The target is a DUF4139 domain-containing protein from Chloroflexota.

Target sequence: MGDKRRIHYGYKIEIENLRDTPQTIFVRDHIPVPRDEQIKVKLEASEPKPSEQSNLNQLEWKMTINANSKQTIKYEFSVEHPRVMDVVGLP

Starting nanobody, numbered sequentially: QVQLQESGGGLVQPGGSLRLSCAASGTSSISYAVGWYRQAPGKERELVASIIAGGVIIYAESVEGRFTISRDNVKNTLYLQMNSLKPEDTAMYYCRDRFTGSWGQGTQVTVSS

Structure prediction before any mutation:
Amino acid sequence: MGDKRRIHYGYKIEIENLRDTPQTIFVRDHIPVPRDEQIKVKLEASEPKPSEQSNLNQLEWKMTINANSKQTIKYEFSVEHPRVMDVVGLP
Amino acid sequence: QVQLQESGGGLVQPGGSLRLSCAASGTSSISYAVGWYRQAPGKERELVASIIAGGVIIYAESVEGRFTISRDNVKNTLYLQMNSLKPEDTAMYYCRDRFTGSWGQGTQVTVSS
């Protein structure tokens, strides 16, 4: 409907293991937490999928990165809000 | 040239907590790619926690859920909050700025009963 605005955000996280042995790590990022019931924030896609998404919109990936290799995480979220609302704290 | 100074280490019982600090000296800022590493005697330095571009945080599996990395951009200081400490956390802890390749001199953390 024309009374709402929806914005999509895409991110790429690239992590390189410079050691000669595989490394298991936890990667954390976050997406906005709505402070008003009329604001909707949704994780639309993630490759790989997060191991966990908290109710405070923290994203966590558990990953093992082979020796001398890199891994890429790509994810996308959207924010929907009424057009008359001035939303702060977005990317 | 960036000089990094760690502080906050000490002797603590298992289950205890410590907060490490890393401050950059002079006119330099801590860069976007900063982290904490540790080295136990006879072992290689290993990553503990890092903040990378965009504010993404990385933790080693061995510390996940117990340690929290954070940065105060006003004070130009990197922190490592260490909770539920275990004897295997005993090590010299270093901060590193990856852009400059600089290391601090380290702060000793010893966890024993």

All structures and outcomes here are model predictions, not experimental results.

The first trial, V56→M/I58→A/Y59→W in the binder's CDR2, gave much weaker computed binding. V56 had packed on target I13 and D29, I58 on target I15 and I25, and Y59 on target R28, with a backbone hydrogen bond to target F26. The variant could not be placed reliably, perhaps because alanine left a hydrophobic gap. The starting design remained the parent sequence, the best so far.

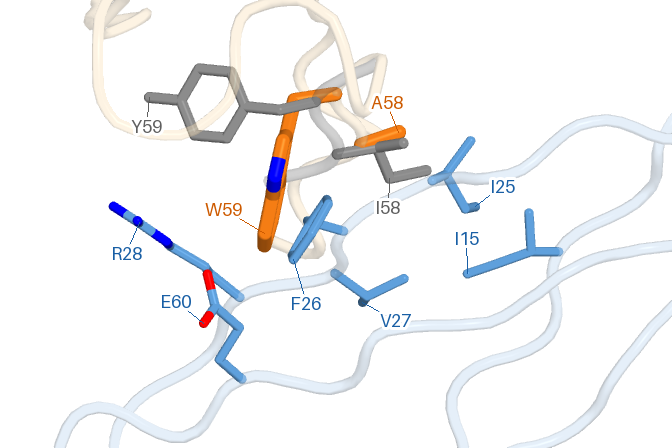
Y59→W and I58→A overlaid on the parent's pose near target I15, I25, F26 and R28, with old side chains gray, new ones orange and target residues blue. Only one of the repeated predictions is pictured each time, with dashes for its possible hydrogen bonds; the discussion ignores those that don't recur across predictions.

Through G54→N/V56→R/I57→T the binder was modified again, and its predicted affinity rose. N54 grazed target D29 and H30, where glycine had made no steady contact. R56 kept valine's packing and added a salt bridge to the acidic target D29, while T57 preserved a backbone hydrogen bond to target R28. Elsewhere, binder Y37 gained packing on target L18, and binder E44 lost a salt bridge to target R19. No single mutation could be credited, and all three entered the parent sequence.

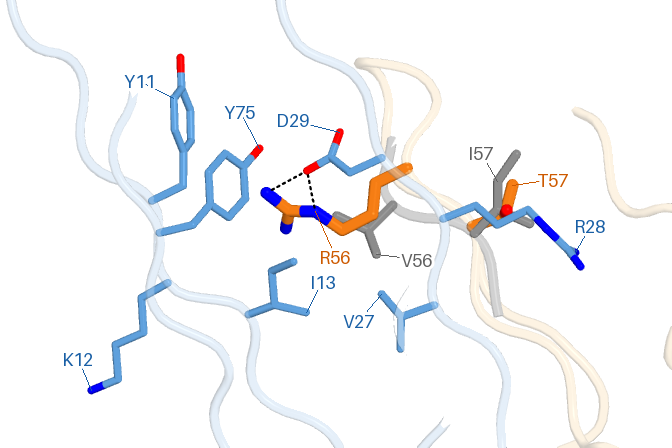
V56→R and I57→T beside target I13, R28 and D29.

For the I58→P/R96→S variant, predicted affinity declined sharply. I58 had rested on target I15, I25 and V27, while R96, in CDR3, had only brushed target E16 and L18. No dependable pose emerged. Proline lacks a backbone NH and may have distorted the binder's strand between two residues bonded to the target's backbone.

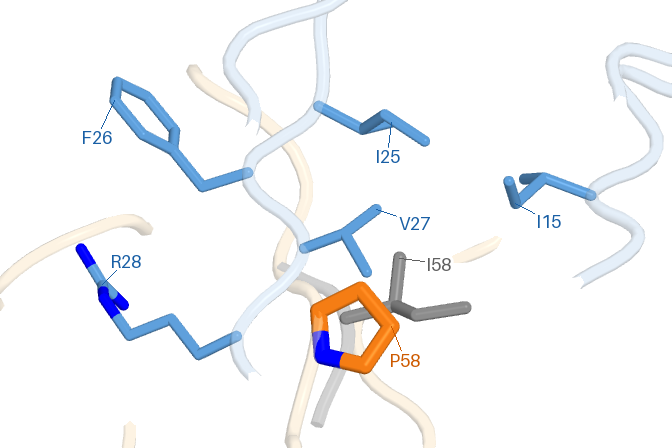
I58→P overlaid on the parent's pose near target I15, I25 and V27.

The T57→I/R98→K variant showed far poorer modelled binding. The complex became uncertain, although T57 had bonded to target R28 through its backbone and R98, in CDR3, had scarcely reached target E14. Isoleucine had worked at 57 in the starting design, which cast suspicion on lysine, but the contacts did not explain the drop.

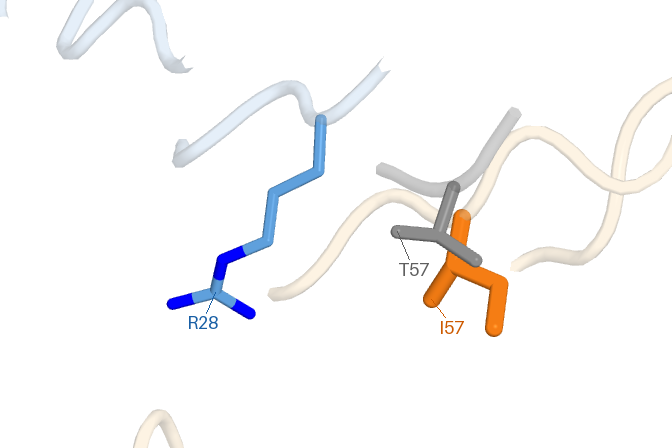
T57→I beside target R28.

Computed binding for N54→Y was essentially unaltered. Asparagine had skimmed target D29 and H30, and tyrosine skimmed only H30, while binder R56 gained packing on target Y11. Position 54 seemed too peripheral for a ring to help, so N54 stayed.

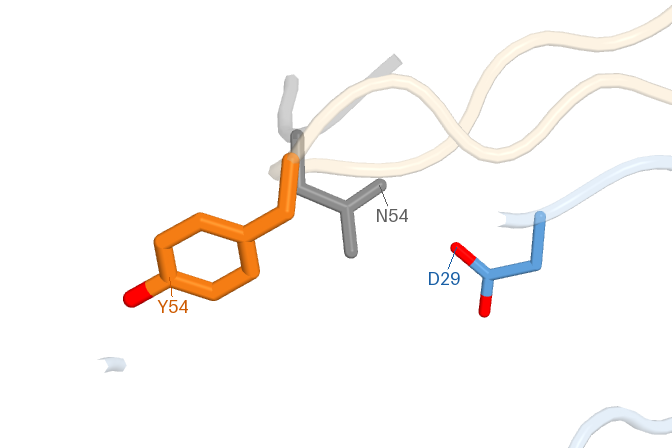
N54→Y beside target D29.

With T57→E/Y59→L/R96→I, predicted affinity fell. Positions 57 and 59 kept their backbone bonds to target R28 and F26, and E57 added packing on R28. However, I96 lost arginine's light contacts with target E16 and L18, and binder Y37 and W103 both came away from L18. Uncovering that hydrophobic side chain may have contributed.

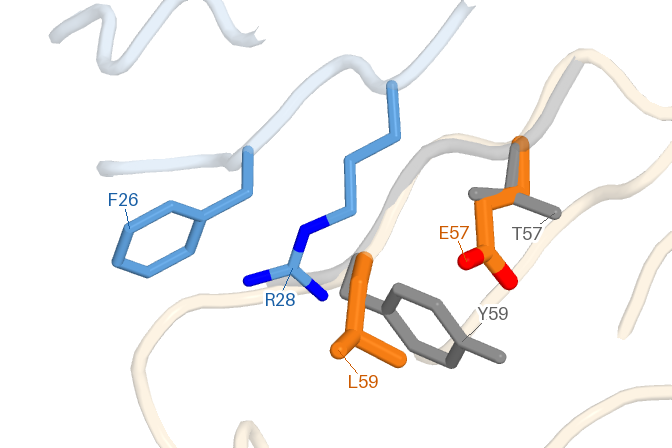
Y59→L and T57→E beside target F26 and R28.

For the N54→L/R56→S variant, modelled affinity held about steady. L54 lost asparagine's faint contacts. S56 gave up the packing on target I13 and replaced the salt bridge to target D29 with a hydrogen bond, so the charge pair appeared dispensable. The parent sequence was kept.

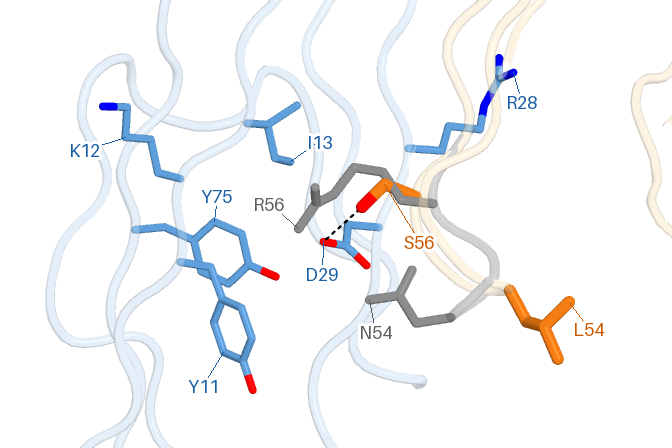
R56→S and N54→L beside target I13 and D29.

The T57→L/Y59→W variant showed better predicted binding. Both backbone bonds survived, and W59 added packing on target F26 and R28. Tryptophan's broad ring suits both an aromatic neighbor and arginine's flat, charged end. This may have outweighed the loss of binder E64's salt bridge to target R28 and of I58's packing on target I25, though L57 could also have helped. Both mutations joined the parent sequence.

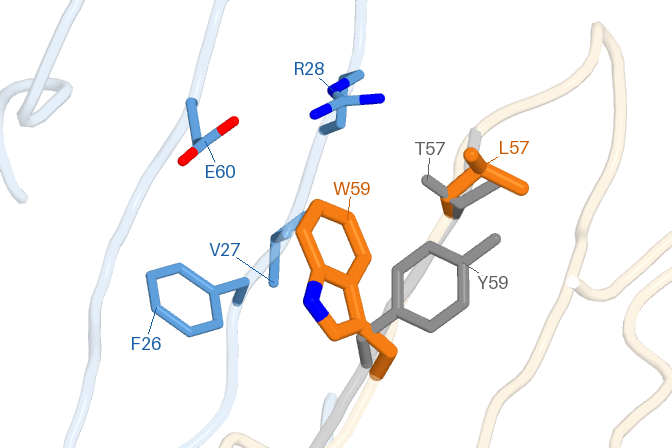
Y59→W and T57→L beside target F26, V27 and R28.

Computed binding for I58→T/R96→I was much weaker. The variant had no trustworthy pose, whereas I58 had packed on target I15 and V27, and R96 had grazed target E16 and L18. I96 had allowed a pose before, which pointed tentatively to threonine, a smaller residue that would bring a hydroxyl to a nonpolar patch.

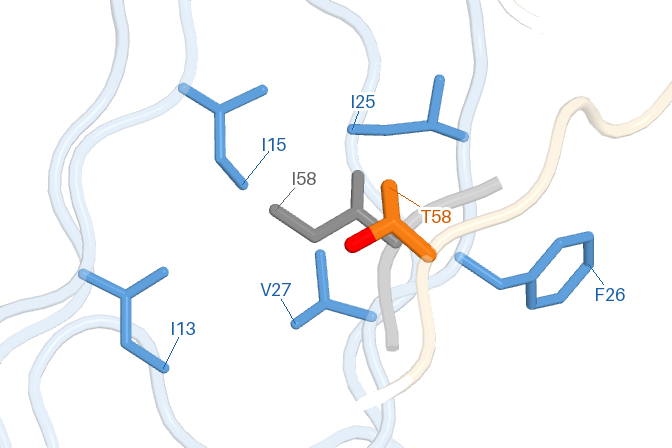
I58→T beside target I15, I25 and V27.

Under R56→L/I58→W/W59→F, predicted affinity fell steeply. These mutations replaced the side chains facing target I13 and D29, I15 and V27, and F26 and R28, respectively, and no convincing complex formed. Tryptophan is hydrophobic but may have been too bulky for position 58.

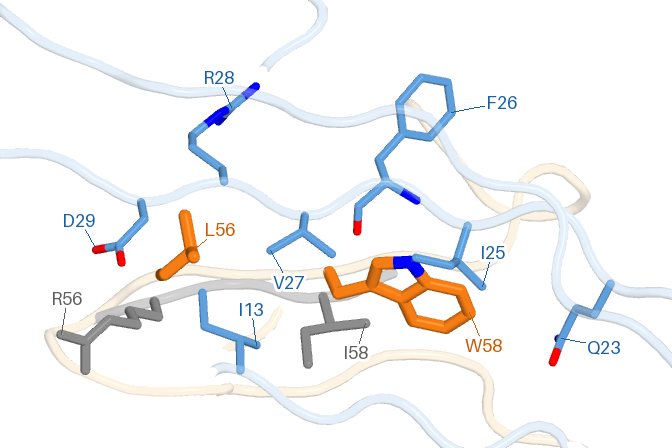
R56→L and I58→W overlaid on the parent's pose near target I13, V27 and D29.

For the N54→T/W59→F/R96→T variant, modelled affinity declined greatly. T54 still brushed target H30. F59 kept the backbone bond but lost tryptophan's packing on target F26 and R28, and T96 made no steady contact. Binder R98 also lost a hydrogen bond to the backbone of target E14, and binder W103 left target L18. The return of binder E64's salt bridge to target R28 apparently could not compensate.

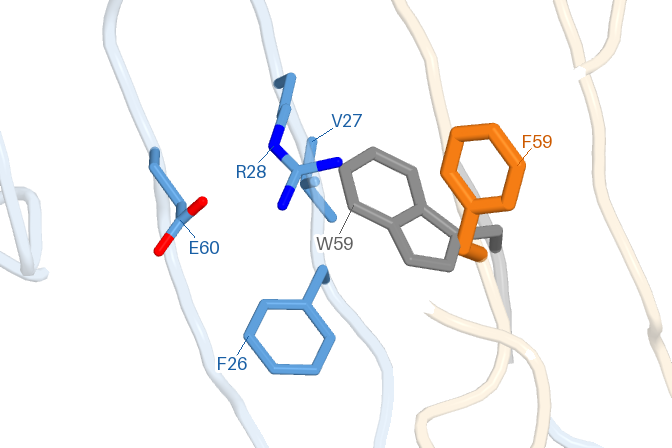
W59→F beside target F26 and R28.

The R56→T/L57→T variant showed roughly unchanged predicted binding. T56 still packed on target I13 and D29, with a hydrogen bond replacing the salt bridge, and T57 kept the backbone bond to target R28. Binder W59 lost its packing, but binder E64 regained its salt bridge to R28 and binder E44 bonded to the backbone of target D20. These shifts may have balanced, and the parent sequence stood.

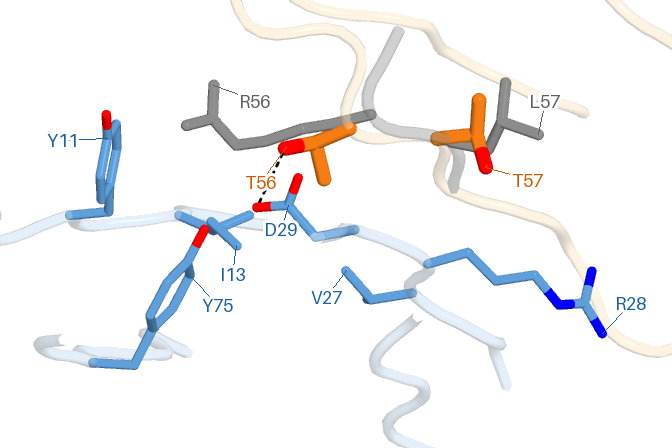
R56→T and L57→T beside target I13, R28 and D29.

Computed binding for I58→D/W59→Y was far weaker, and the binder's placement was unresolved. Tyrosine had served at 59 in earlier parents, making aspartate the likelier cause. Burying its charge against target I15 and V27, where isoleucine had sat, would be costly.

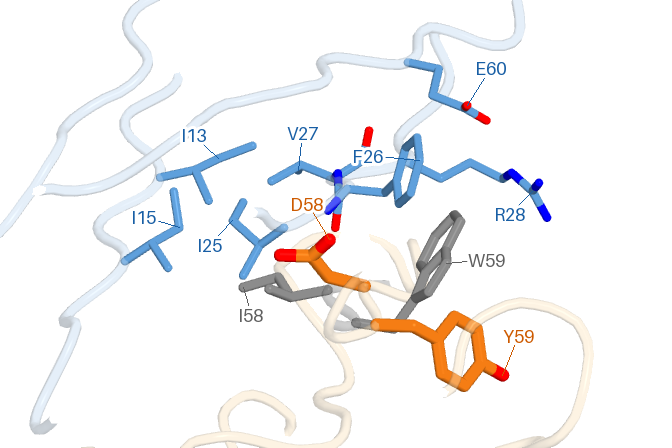
I58→D and W59→Y overlaid on the parent's pose near target I15, F26, V27 and R28.

When R56→F/R96→N/R98→Q was introduced, predicted affinity dropped heavily. The three arginines had lain near acidic target residues D29, E16 and E14, respectively, and the variant had no reliable pose. Removing so much complementary charge may have mattered, although position 56 had already tolerated neutral residues.

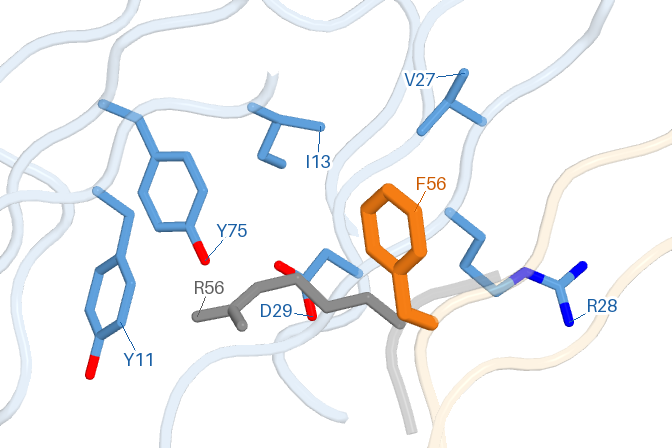
R56→F beside target Y11, I13 and D29.

For the R56→P/L57→I/I58→H variant, modelled affinity declined severely. The stretch that had contacted target I13, D29, R28, I15 and V27 no longer settled into a credible pose. Histidine's polar ring would be a poor match for the nonpolar patch under position 58, but the three effects could not be separated.

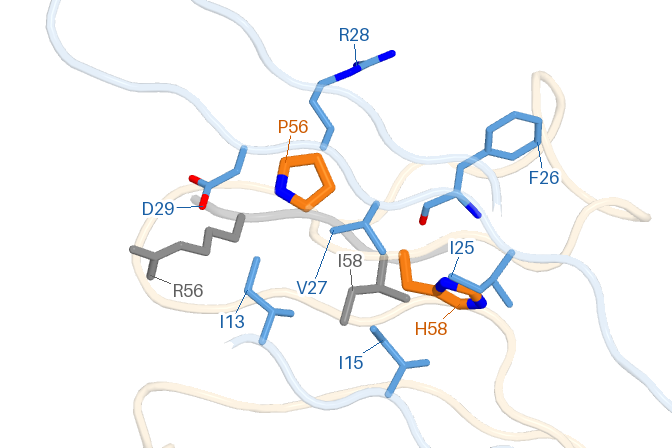
R56→P and I58→H overlaid on the parent's pose near target I13, I15, V27 and D29.

The L57→I/W59→T/R98→N variant showed much poorer predicted binding. Both CDR2 backbone bonds remained, but the small T59 lost the packing on target F26 and R28, and the shorter N98 no longer reached the backbone of target E14. Gains elsewhere, including binder I58 on target I25, fell short. Backbone pairing alone seemed insufficient.

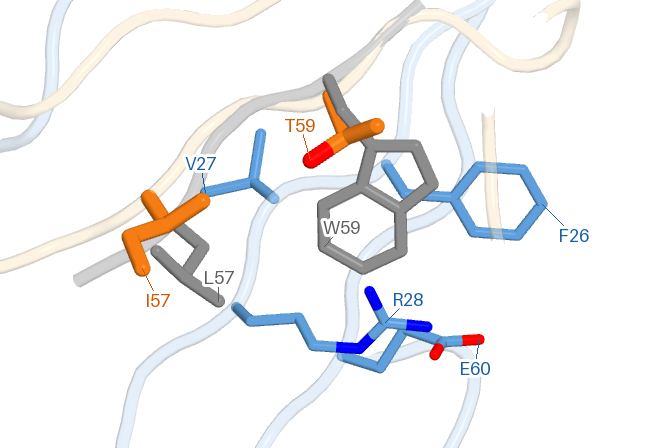
W59→T and L57→I beside target F26 and R28.

Computed binding for N54→T/R56→K was about the same. T54 lost a marginal contact with target H30. K56 reproduced arginine's packing and its salt bridge to target D29, as expected of another long, basic residue, and also packed on target Y11. Neither mutation was kept.

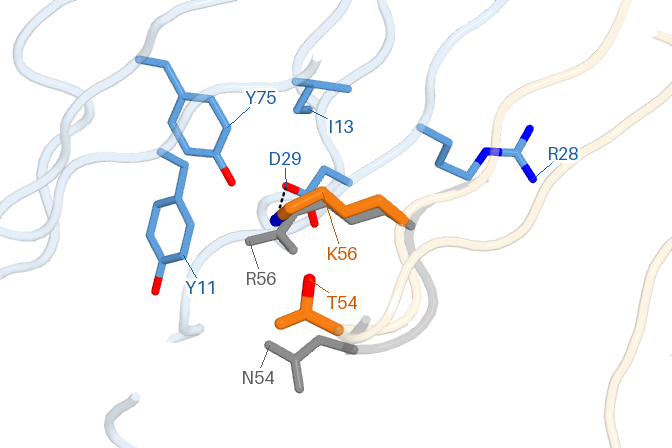
R56→K and N54→T beside target Y11, I13 and D29.

With R56→P, predicted affinity rose. Proline kept the packing on target I13 and D29 but gave up the salt bridge, so added contacts did not explain the gain. Its rigid ring may have steadied CDR2 just ahead of the paired strand. This result also suggested that proline was not the main problem in R56→P/L57→I/I58→H. The mutation was retained.

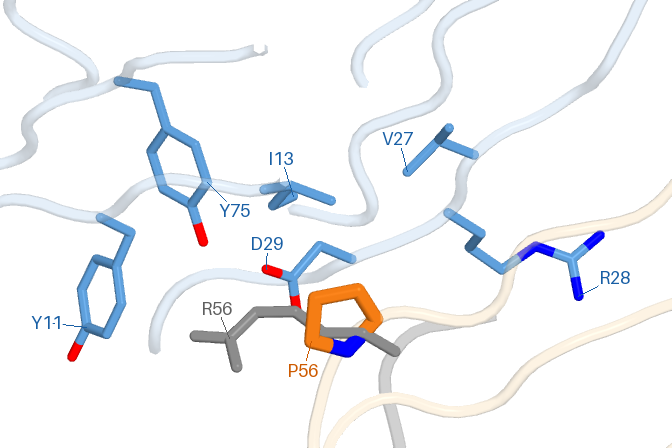
R56→P beside target I13, V27 and D29.

The best design overall carried G54→N/V56→P/I57→L/Y59→W and was predicted to bind far better than the start, with a confidently modelled interface.

Final sequence: QVQLQESGGGLVQPGGSLRLSCAASGTSSISYAVGWYRQAPGKERELVASIIANGPLIWAESVEGRFTISRDNVKNTLYLQMNSLKPEDTAMYYCRDRFTGSWGQGTQVTVSS

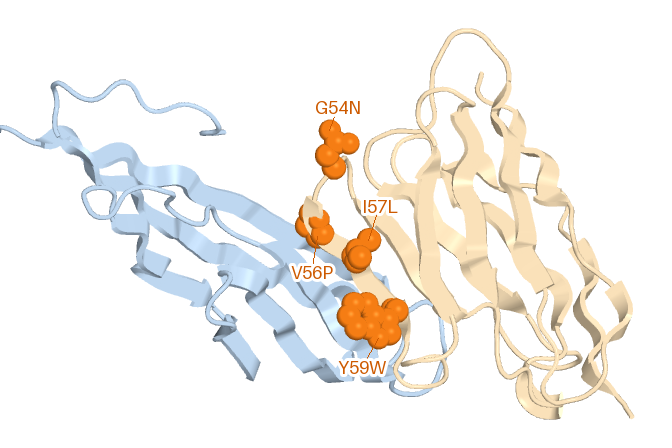
The whole final complex, with the target pale blue, the binder pale orange and side chains that differ from the start as orange spheres.

The predictions favored a binder that paired with a target strand, through backbone bonds from binder 57, 59 and 61 to target R28, F26 and T24. Among side chains, they favored isoleucine at 58, against target I15 and V27. Every variant with a smaller, bulkier, polar or charged residue there lost its pose, although none changed 58 alone. They also favored a large aromatic at 59 over target F26 and R28, with tryptophan paired with L57 doing best. Position 56 accepted several polar and basic residues but did best with proline, while 54 mattered little.

Beyond CDR2, the favored design covered target L18 with binder Y37 and W103, and formed salt bridges from binder E46 and E61 to target R19 and K62. It also kept binder R96 and R98 near target E16 and E14. Every variant replacing either arginine fared worse, always alongside other mutations. The predictions thus argued against disturbing I58, shrinking residue 59 or removing the CDR3 arginines.